Researcher: An aspartate sits just past two leucines in the opening loop of our target, a GIY-YIG domain-containing protein from Nitrososphaerota.

The target sequence is: MELLDDKMRVWLESAKFVKPNPGVYVLYNRSKHPIYIGETSNLEETFTKYVDTDFEDNECMKKTQYYQRVFEDNPKELQLQLIEQFRNETNELPSCNSEIKVETR

The starting nanobody is: QVQLVESVGGLVQPGDSLRLSCAASGPHSHLLSMAWFRQVPGKEREFVSHISYRGSTNYADSVEGRFTISRDSAKRTVYLQMNTLAPEDTAAYYCAAILLKPSNPERPSSYASWGQGTLVTVSS

Predicted structure:
Amino acid sequence: MELLDDKMRVWLESAKFVKPNPGVYVLYNRSKHPIYIGETSNLEETFTKYVDTDFEDNECMKKTQYYQRVFEDNPKELQLQLIEQFRNETNELPSCNSEIKVETR
Amino acid sequence: QVQLVESVGGLVQPGDSLRLSCAASGPHSHLLSMAWFRQVPGKEREFVSHISYRGSTNYADSVEGRFTISRDSAKRTVYLQMNTLAPEDTAAYYCAAILLKPSNPERPSSYASWGQGTLVTVSS
Repeated sequence: MELLDDKMRVWLESAKFVKPNPGVYVLYNRSKHPIYIGETSNLEETFTKYVDTDFEDNECMKKTQYYQRVFEDNPKELQLQLIEQFRNETNELPSCNSEIKVETR
Repeated sequence: QVQLVESVGGLVQPGDSLRLSCAASGPHSHLLSMAWFRQVPGKEREFVSHISYRGSTNYADSVEGRFTISRDSAKRTVYLQMNTLAPEDTAAYYCAAILLKPSNPERPSSYASWGQGTLVTVSS
């Protein structure tokens, strides 16, 4: 179940090379199921932090194997709309959005 | 929020062509994946065509080869070119949209925004 019309990217191969643009990203587990919808003013900074800190030791997000991203100047609004779309279709939040420690994304 | 405005449909004869348009406005409208559905009274909405925000396209088997979906991203408008129309194409046509990607582009429940519908009648 892919949420973005973007290339499904392997986390370990390319996460540190994402451009420093504002945007929305989706993290996927090994089964390519979405586990987190995030937003950031700087994708490079956020992804580098996740790589360098192993997702700040968040056990849910550590299951990340793949990701997608889209560049967007108003990423918070887009993130909230995508979460609502996901909830309306599946009757759930992505697993890491519902059980995550609050963190700058 | 996202608003969708469809063109006026029409009454045509078998074999004719008709072009529908759907203009999108609102926040993030440049990131919309959009679709056309159609509905005959008393039946469920039927998938016609989909275009992703990146431009990839899908068609229902019943219209593939006759209908073409396209997009003018500068105007945020999606078009449905309908060629070789037949009486079985008579329906209310609905434009639908969702941010980025629907989970299933052929399901009406995968879309968040809908136009008002426009009637296309092909005489029998």

Modeller: All structures and binding effects here are computed, so experiments would have to confirm them. Numbering is sequential along each chain and follows no antibody scheme. Each round is compared with the incumbent, the best design so far.

Researcher: Give me a verdict on H28N/R54K/I98V/S103R: tighter, looser or the same binding?

Modeller: Looser, by prediction. These mutations span all three of the nanobody's binding loops, the CDRs. Neither design has a reliable placement on the target, so contacts cannot explain the drop. The starting design stays.

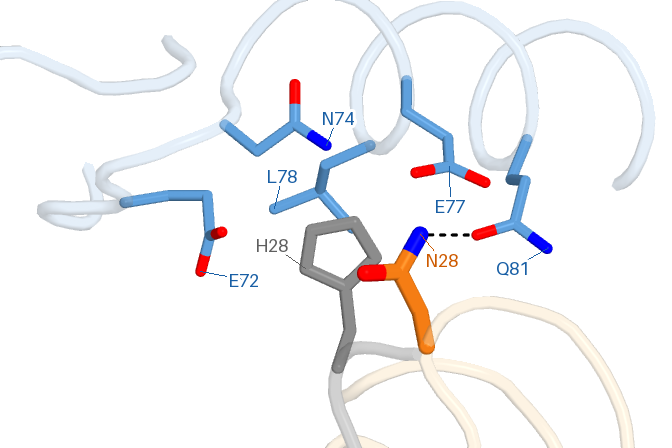
Binder mutation H28N near target E72, N74, E77, L78 and Q81, with the old side chain gray, the new one orange and target residues blue. Throughout, dashed lines are the polar contacts of just the one model drawn; the text goes by what most predictions agree on, which may be fewer bonds.

Researcher: Is L99V, in CDR3, harmful or helpful?

Modeller: Helpful, the predictions suggest. The nanobody now takes a defined position, with V99 resting against target Q81 and its backbone hydrogen-bonding to target Q85. The shorter, branched side chain may let the loop settle against that helix. L99V is carried forward.

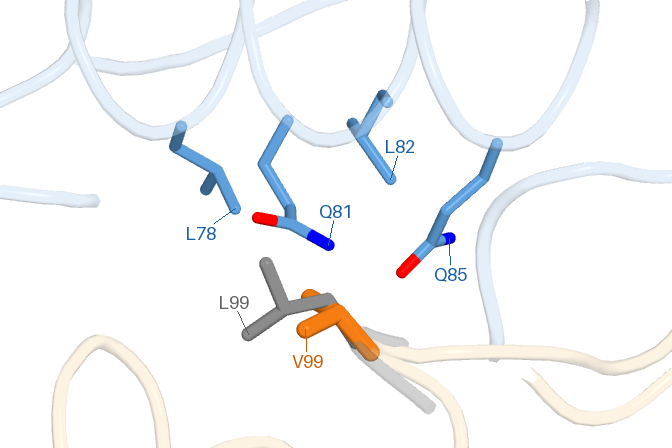
Binder mutation L99V with target L78, Q81, L82 and Q85.

Researcher: What's the binding verdict on its neighbor, L100K?

Modeller: Unfavorable: much weaker predicted binding. Binder L100 nestles among target L4, V70, L78 and L82, whereas the lysine variant has no dependable pose. Burying a charge among those hydrophobic side chains is probably costly.

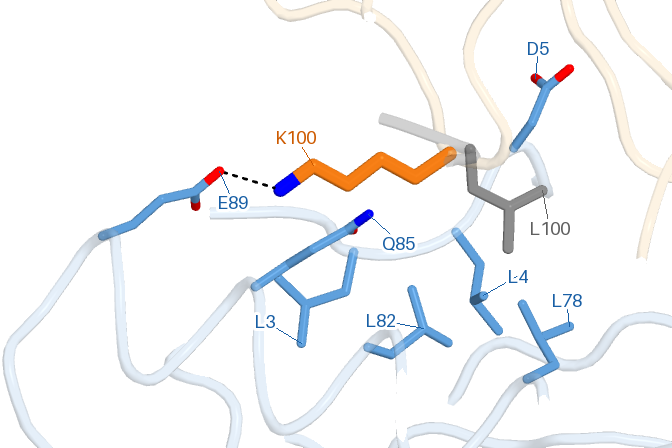
Binder mutation L100K with target L4, D5, L78 and L82.

Researcher: I'm deciding whether to order K101Y. Does it bind better or worse than the incumbent?

Modeller: Worse; predicted binding drops. In CDR3, K101 lies against target E2 and L4. Tyrosine keeps both and adds target D5, so packing alone doesn't explain the loss. Lysine stays.

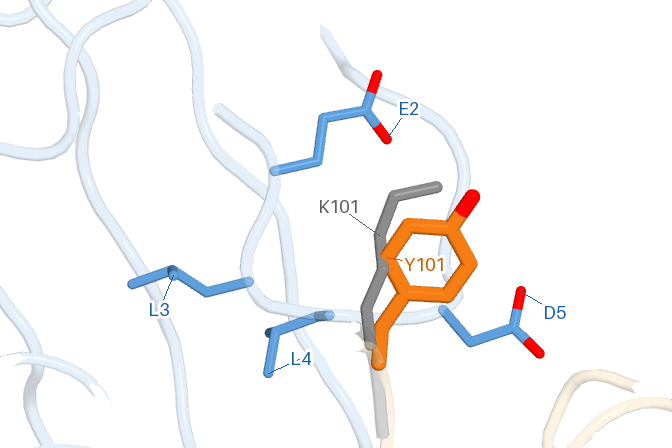
Binder mutation K101Y beside target E2, L3, L4 and D5.

Researcher: Which direction does binding move with V99I?

Modeller: Downward, as modelled. Isoleucine preserves valine's contacts with target Q81 and Q85, and binder K101 even gains a salt bridge to target E2. The contacts offer no explanation, but since leucine also trails valine, I infer that this position prefers less bulk.

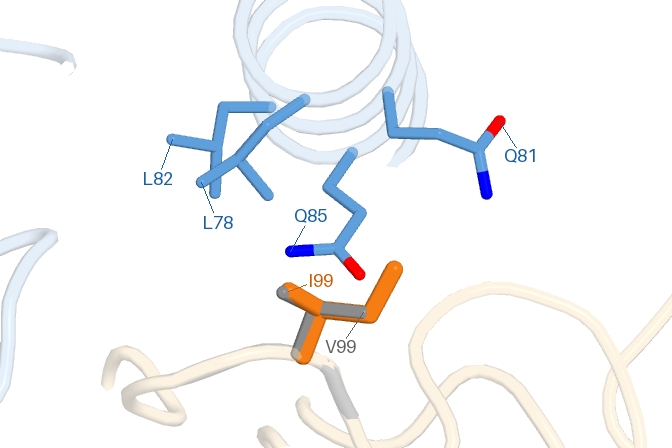
Binder mutation V99I with target L78, Q81, L82 and Q85.

Researcher: Your verdict on H30Y/K101M/S103A/S110D: tighter, looser or the same?

Modeller: Much looser in the prediction, with no trustworthy pose. In the incumbent, H30 grazes target E72, K101 meets target E2 and L4, and S103 touches target M1 and hydrogen-bonds to target E89. Alanine removes the serine hydroxyl, while aspartate at binder position 110 could repel that same glutamate. No single mutation can be blamed.

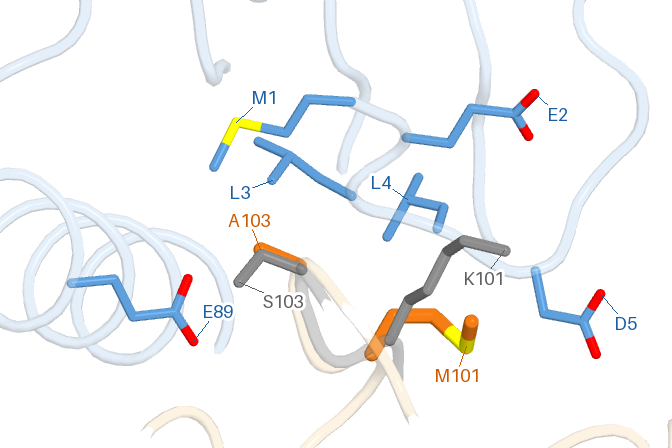
Binder mutations K101M/S103A with target M1, E2, L4 and E89.

Researcher: Is S110V alone harmful or helpful?

Modeller: Very harmful, according to the prediction. S110 in CDR3 only brushes target E89, yet with valine the nanobody's placement becomes uncertain. A small, neutral, polar side chain may suit the acid nearby or support the loop's shape.

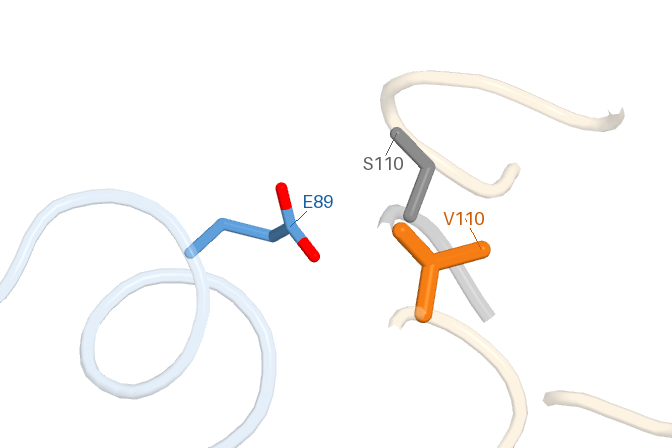
Binder mutation S110V beside target E89.

Researcher: What's the binding verdict on K101N?

Modeller: Unfavorable: binding is expected to be far weaker. Lysine's packing against target E2 and L4 gives way to an unsettled complex. Short, polar asparagine may be a poor substitute for lysine's flexible carbon chain, which tyrosine's rigid ring also imitates imperfectly.

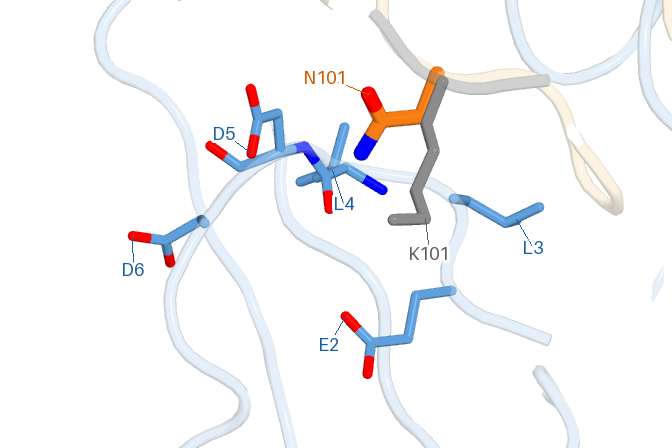
Binder mutation K101N along target E2 through D6.

Researcher: Suppose I order R54Y. Does it bind better or worse than the incumbent?

Modeller: Far worse; computed binding drops steeply. R54 in CDR2 lies against target D5, hydrogen-bonds to it through the backbone, and forms a salt bridge with target D6. Tyrosine leaves no reliable pose, plausibly because these adjacent acids favor a positive partner.

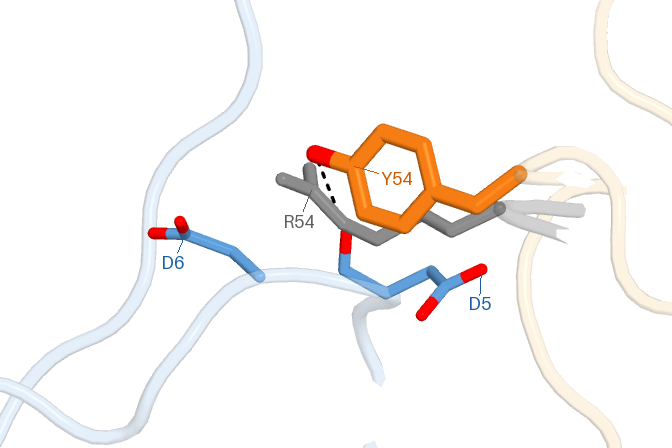
Binder mutation R54Y beside target D5 and D6.

Researcher: Which way does binding move with S109L?

Modeller: Sharply downward, by prediction. S109 in CDR3 has no lasting contact with the target, so contacts don't explain why the leucine variant lacks a clear placement. An effect on loop shape is possible. The incumbent still carries only L99V.

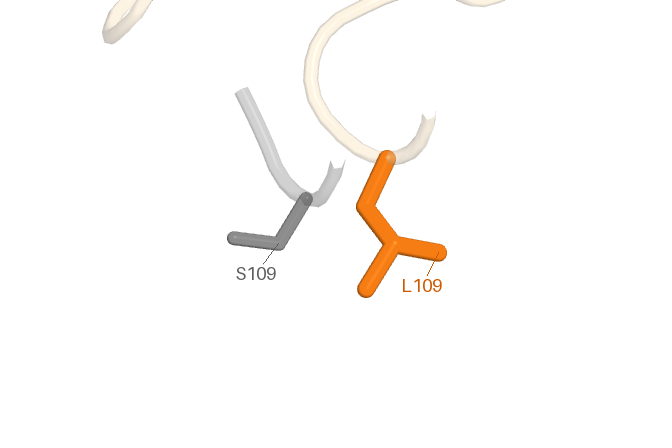
Binder mutation S109L, with no target residue close enough to be drawn.

Researcher: Give me a verdict on A112V: tighter, looser or the same?

Modeller: Tighter, as computed. Alanine at this CDR3 position makes no consistent target contact, while valine just reaches target Q85. Its extra methyl groups may fill a little space at the rim, though so light a touch is a thin explanation. A112V joins the incumbent.

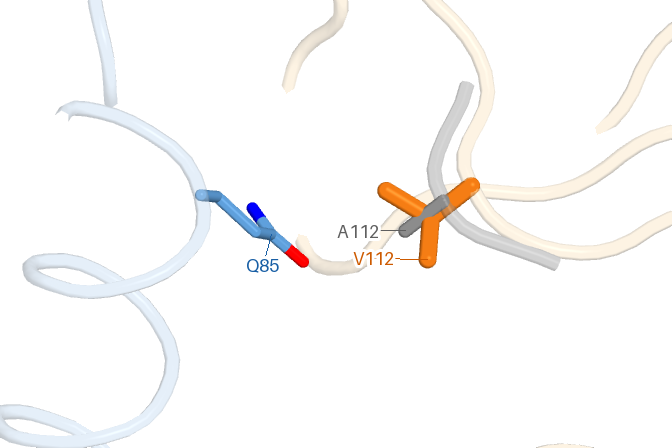
Binder mutation A112V beside target Q85.

Researcher: Is V112H harmful or helpful?

Modeller: Very harmful, going by the predictions. Where valine skims target Q85, histidine skims target E84, Q85 and N88 without packing firmly. Elsewhere, binder K101 gains a salt bridge to target E2, and binder H30 loses the hydrogen bond it makes to target E72 in the incumbent. The larger ring may shift the nanobody. Valine stays.

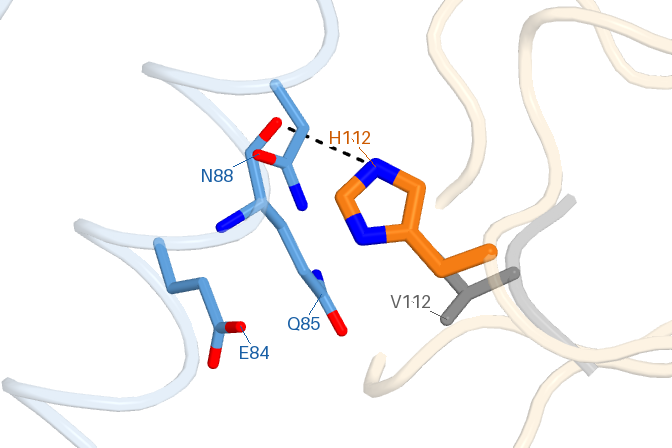
Binder mutation V112H with target E84, Q85 and N88.

Researcher: What's the binding verdict on H30R, in CDR1?

Modeller: Unfavorable: much weaker modelled binding. Histidine hydrogen-bonds to target E72, and although arginine could in principle pair with that acid, the variant has no convincing pose. Size and geometry seem to matter more here than opposite charge.

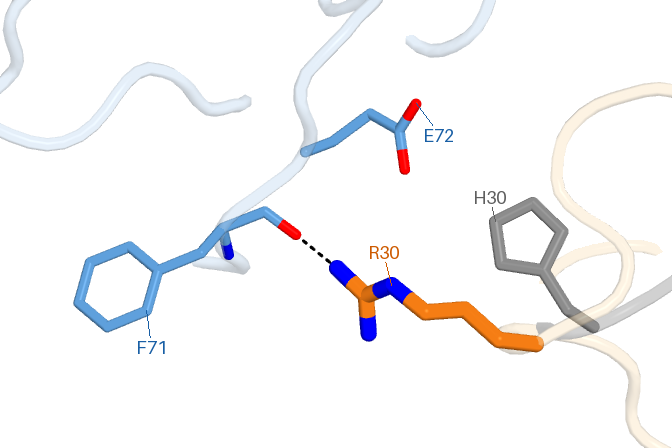
Binder mutation H30R beside target F71 and E72.

Researcher: I'm considering ordering L100H. Is it better or worse than the incumbent?

Modeller: Better; predicted binding improves. Histidine keeps leucine's packing with target L4 and V70, gives up target L78 and L82, and adds a hydrogen bond to the backbone of target D5. Binder K101 gains a salt bridge to target E2, while binder H30 loses its bond to target E72. Unlike lysine, histidine is readily neutral, which may let it both pack and hydrogen-bond here. L100H is kept.

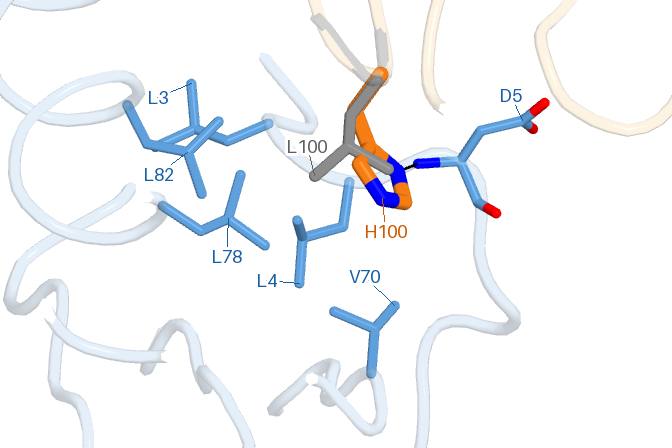
Binder mutation L100H with target L4, D5, V70, L78 and L82.

Researcher: Which direction does binding move with H28L/I98V/K101L/S103G?

Modeller: Upward, in the prediction. In CDR1, L28 covers target E77, L78 and Q81, as histidine does. In CDR3, V98 retains isoleucine's contact with target Q85. Binder L101 gives up the salt bridge but extends its packing from target E2 and L4 to include L3 and D5.

Binder G103 loses serine's packing against target M1 and E89, and hydrogen-bonds to that glutamate through its backbone. Binder S110 also gains a hydrogen bond to it, while binder H100 loses touch with target V70. Broader packing along the target's opening loop may help, but no mutation can be credited separately. All four are carried forward.

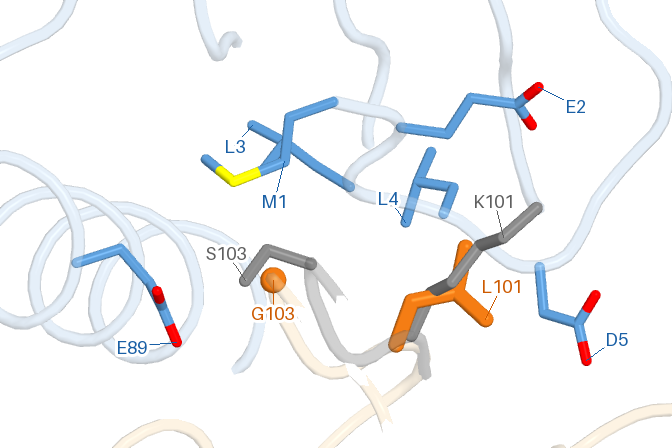
Binder mutations K101L/S103G with target M1 through D5 and E89.

Researcher: Your verdict on L28P: tighter, looser or the same?

Modeller: Far looser, as modelled. Leucine spans target E77, L78 and Q81, whereas proline hardly reaches Q81 and also restricts the backbone. Binder V112 settles against target Q85, but that apparently cannot make up for the lost helix coverage. Leucine stays.

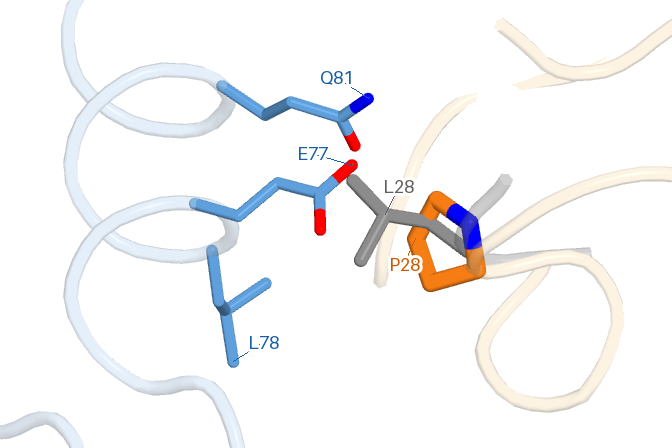
Binder mutation L28P with target E77, L78 and Q81.

Researcher: Is Y53R, in CDR2, harmful or helpful?

Modeller: Harmful, the predictions suggest. Arginine keeps tyrosine's packing and backbone hydrogen bond with target D5, and adds a bond to that residue's backbone. Binder H100 and V112 gain packing with target V70 and Q85, respectively. However, binder S52 loses its hydrogen bond to target D5, which may outweigh those gains. Tyrosine stays.

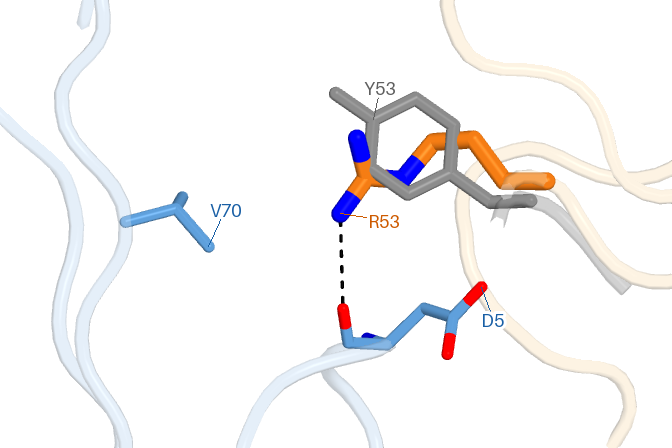
Binder mutation Y53R with target D5 and V70.

Researcher: Which design comes out best overall?

Modeller: The one carrying H28L/I98V/L99V/L100H/K101L/S103G/A112V. It has a confidently modelled interface and is predicted to bind far better than the start.

Its sequence is: QVQLVESVGGLVQPGDSLRLSCAASGPLSHLLSMAWFRQVPGKEREFVSHISYRGSTNYADSVEGRFTISRDSAKRTVYLQMNTLAPEDTAAYYCAAVVHLPGNPERPSSYVSWGQGTLVTVSS

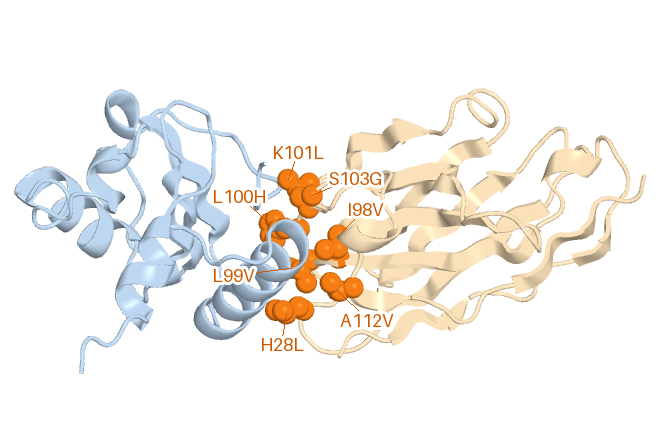
The whole final complex, with the target pale blue, the binder pale orange and side chains that differ from the start as orange spheres.

Researcher: So what does this target want from a binder?

Modeller: The predictions favor surrounding D5, the aspartate in the target's opening loop, with hydrogen bonds from binder S52, Y53, R54 and H100. Position 54 does better with arginine than tyrosine, and position 100 suits a ring that both packs and bonds. Leucine at 101 fits along that same loop, though it is supported only in combination.

On the target's helical face, they favor aliphatic packing: binder L28 and L31 against target L78, and compact valines at 98, 99 and 112 around target Q81 and Q85. Target E89 takes polar partners, namely the backbone of binder G103, the small S110 and a salt bridge from R107.

They disfavor proline at binder position 28, lysine at 100, asparagine or tyrosine at 101, side chains larger than valine at 99 or 112, and hydrophobic replacements for serines 109 and 110. Although the site is acidic, arginine at 30 or 53 lowers predicted binding, so local fit appears to count for more than added positive charge.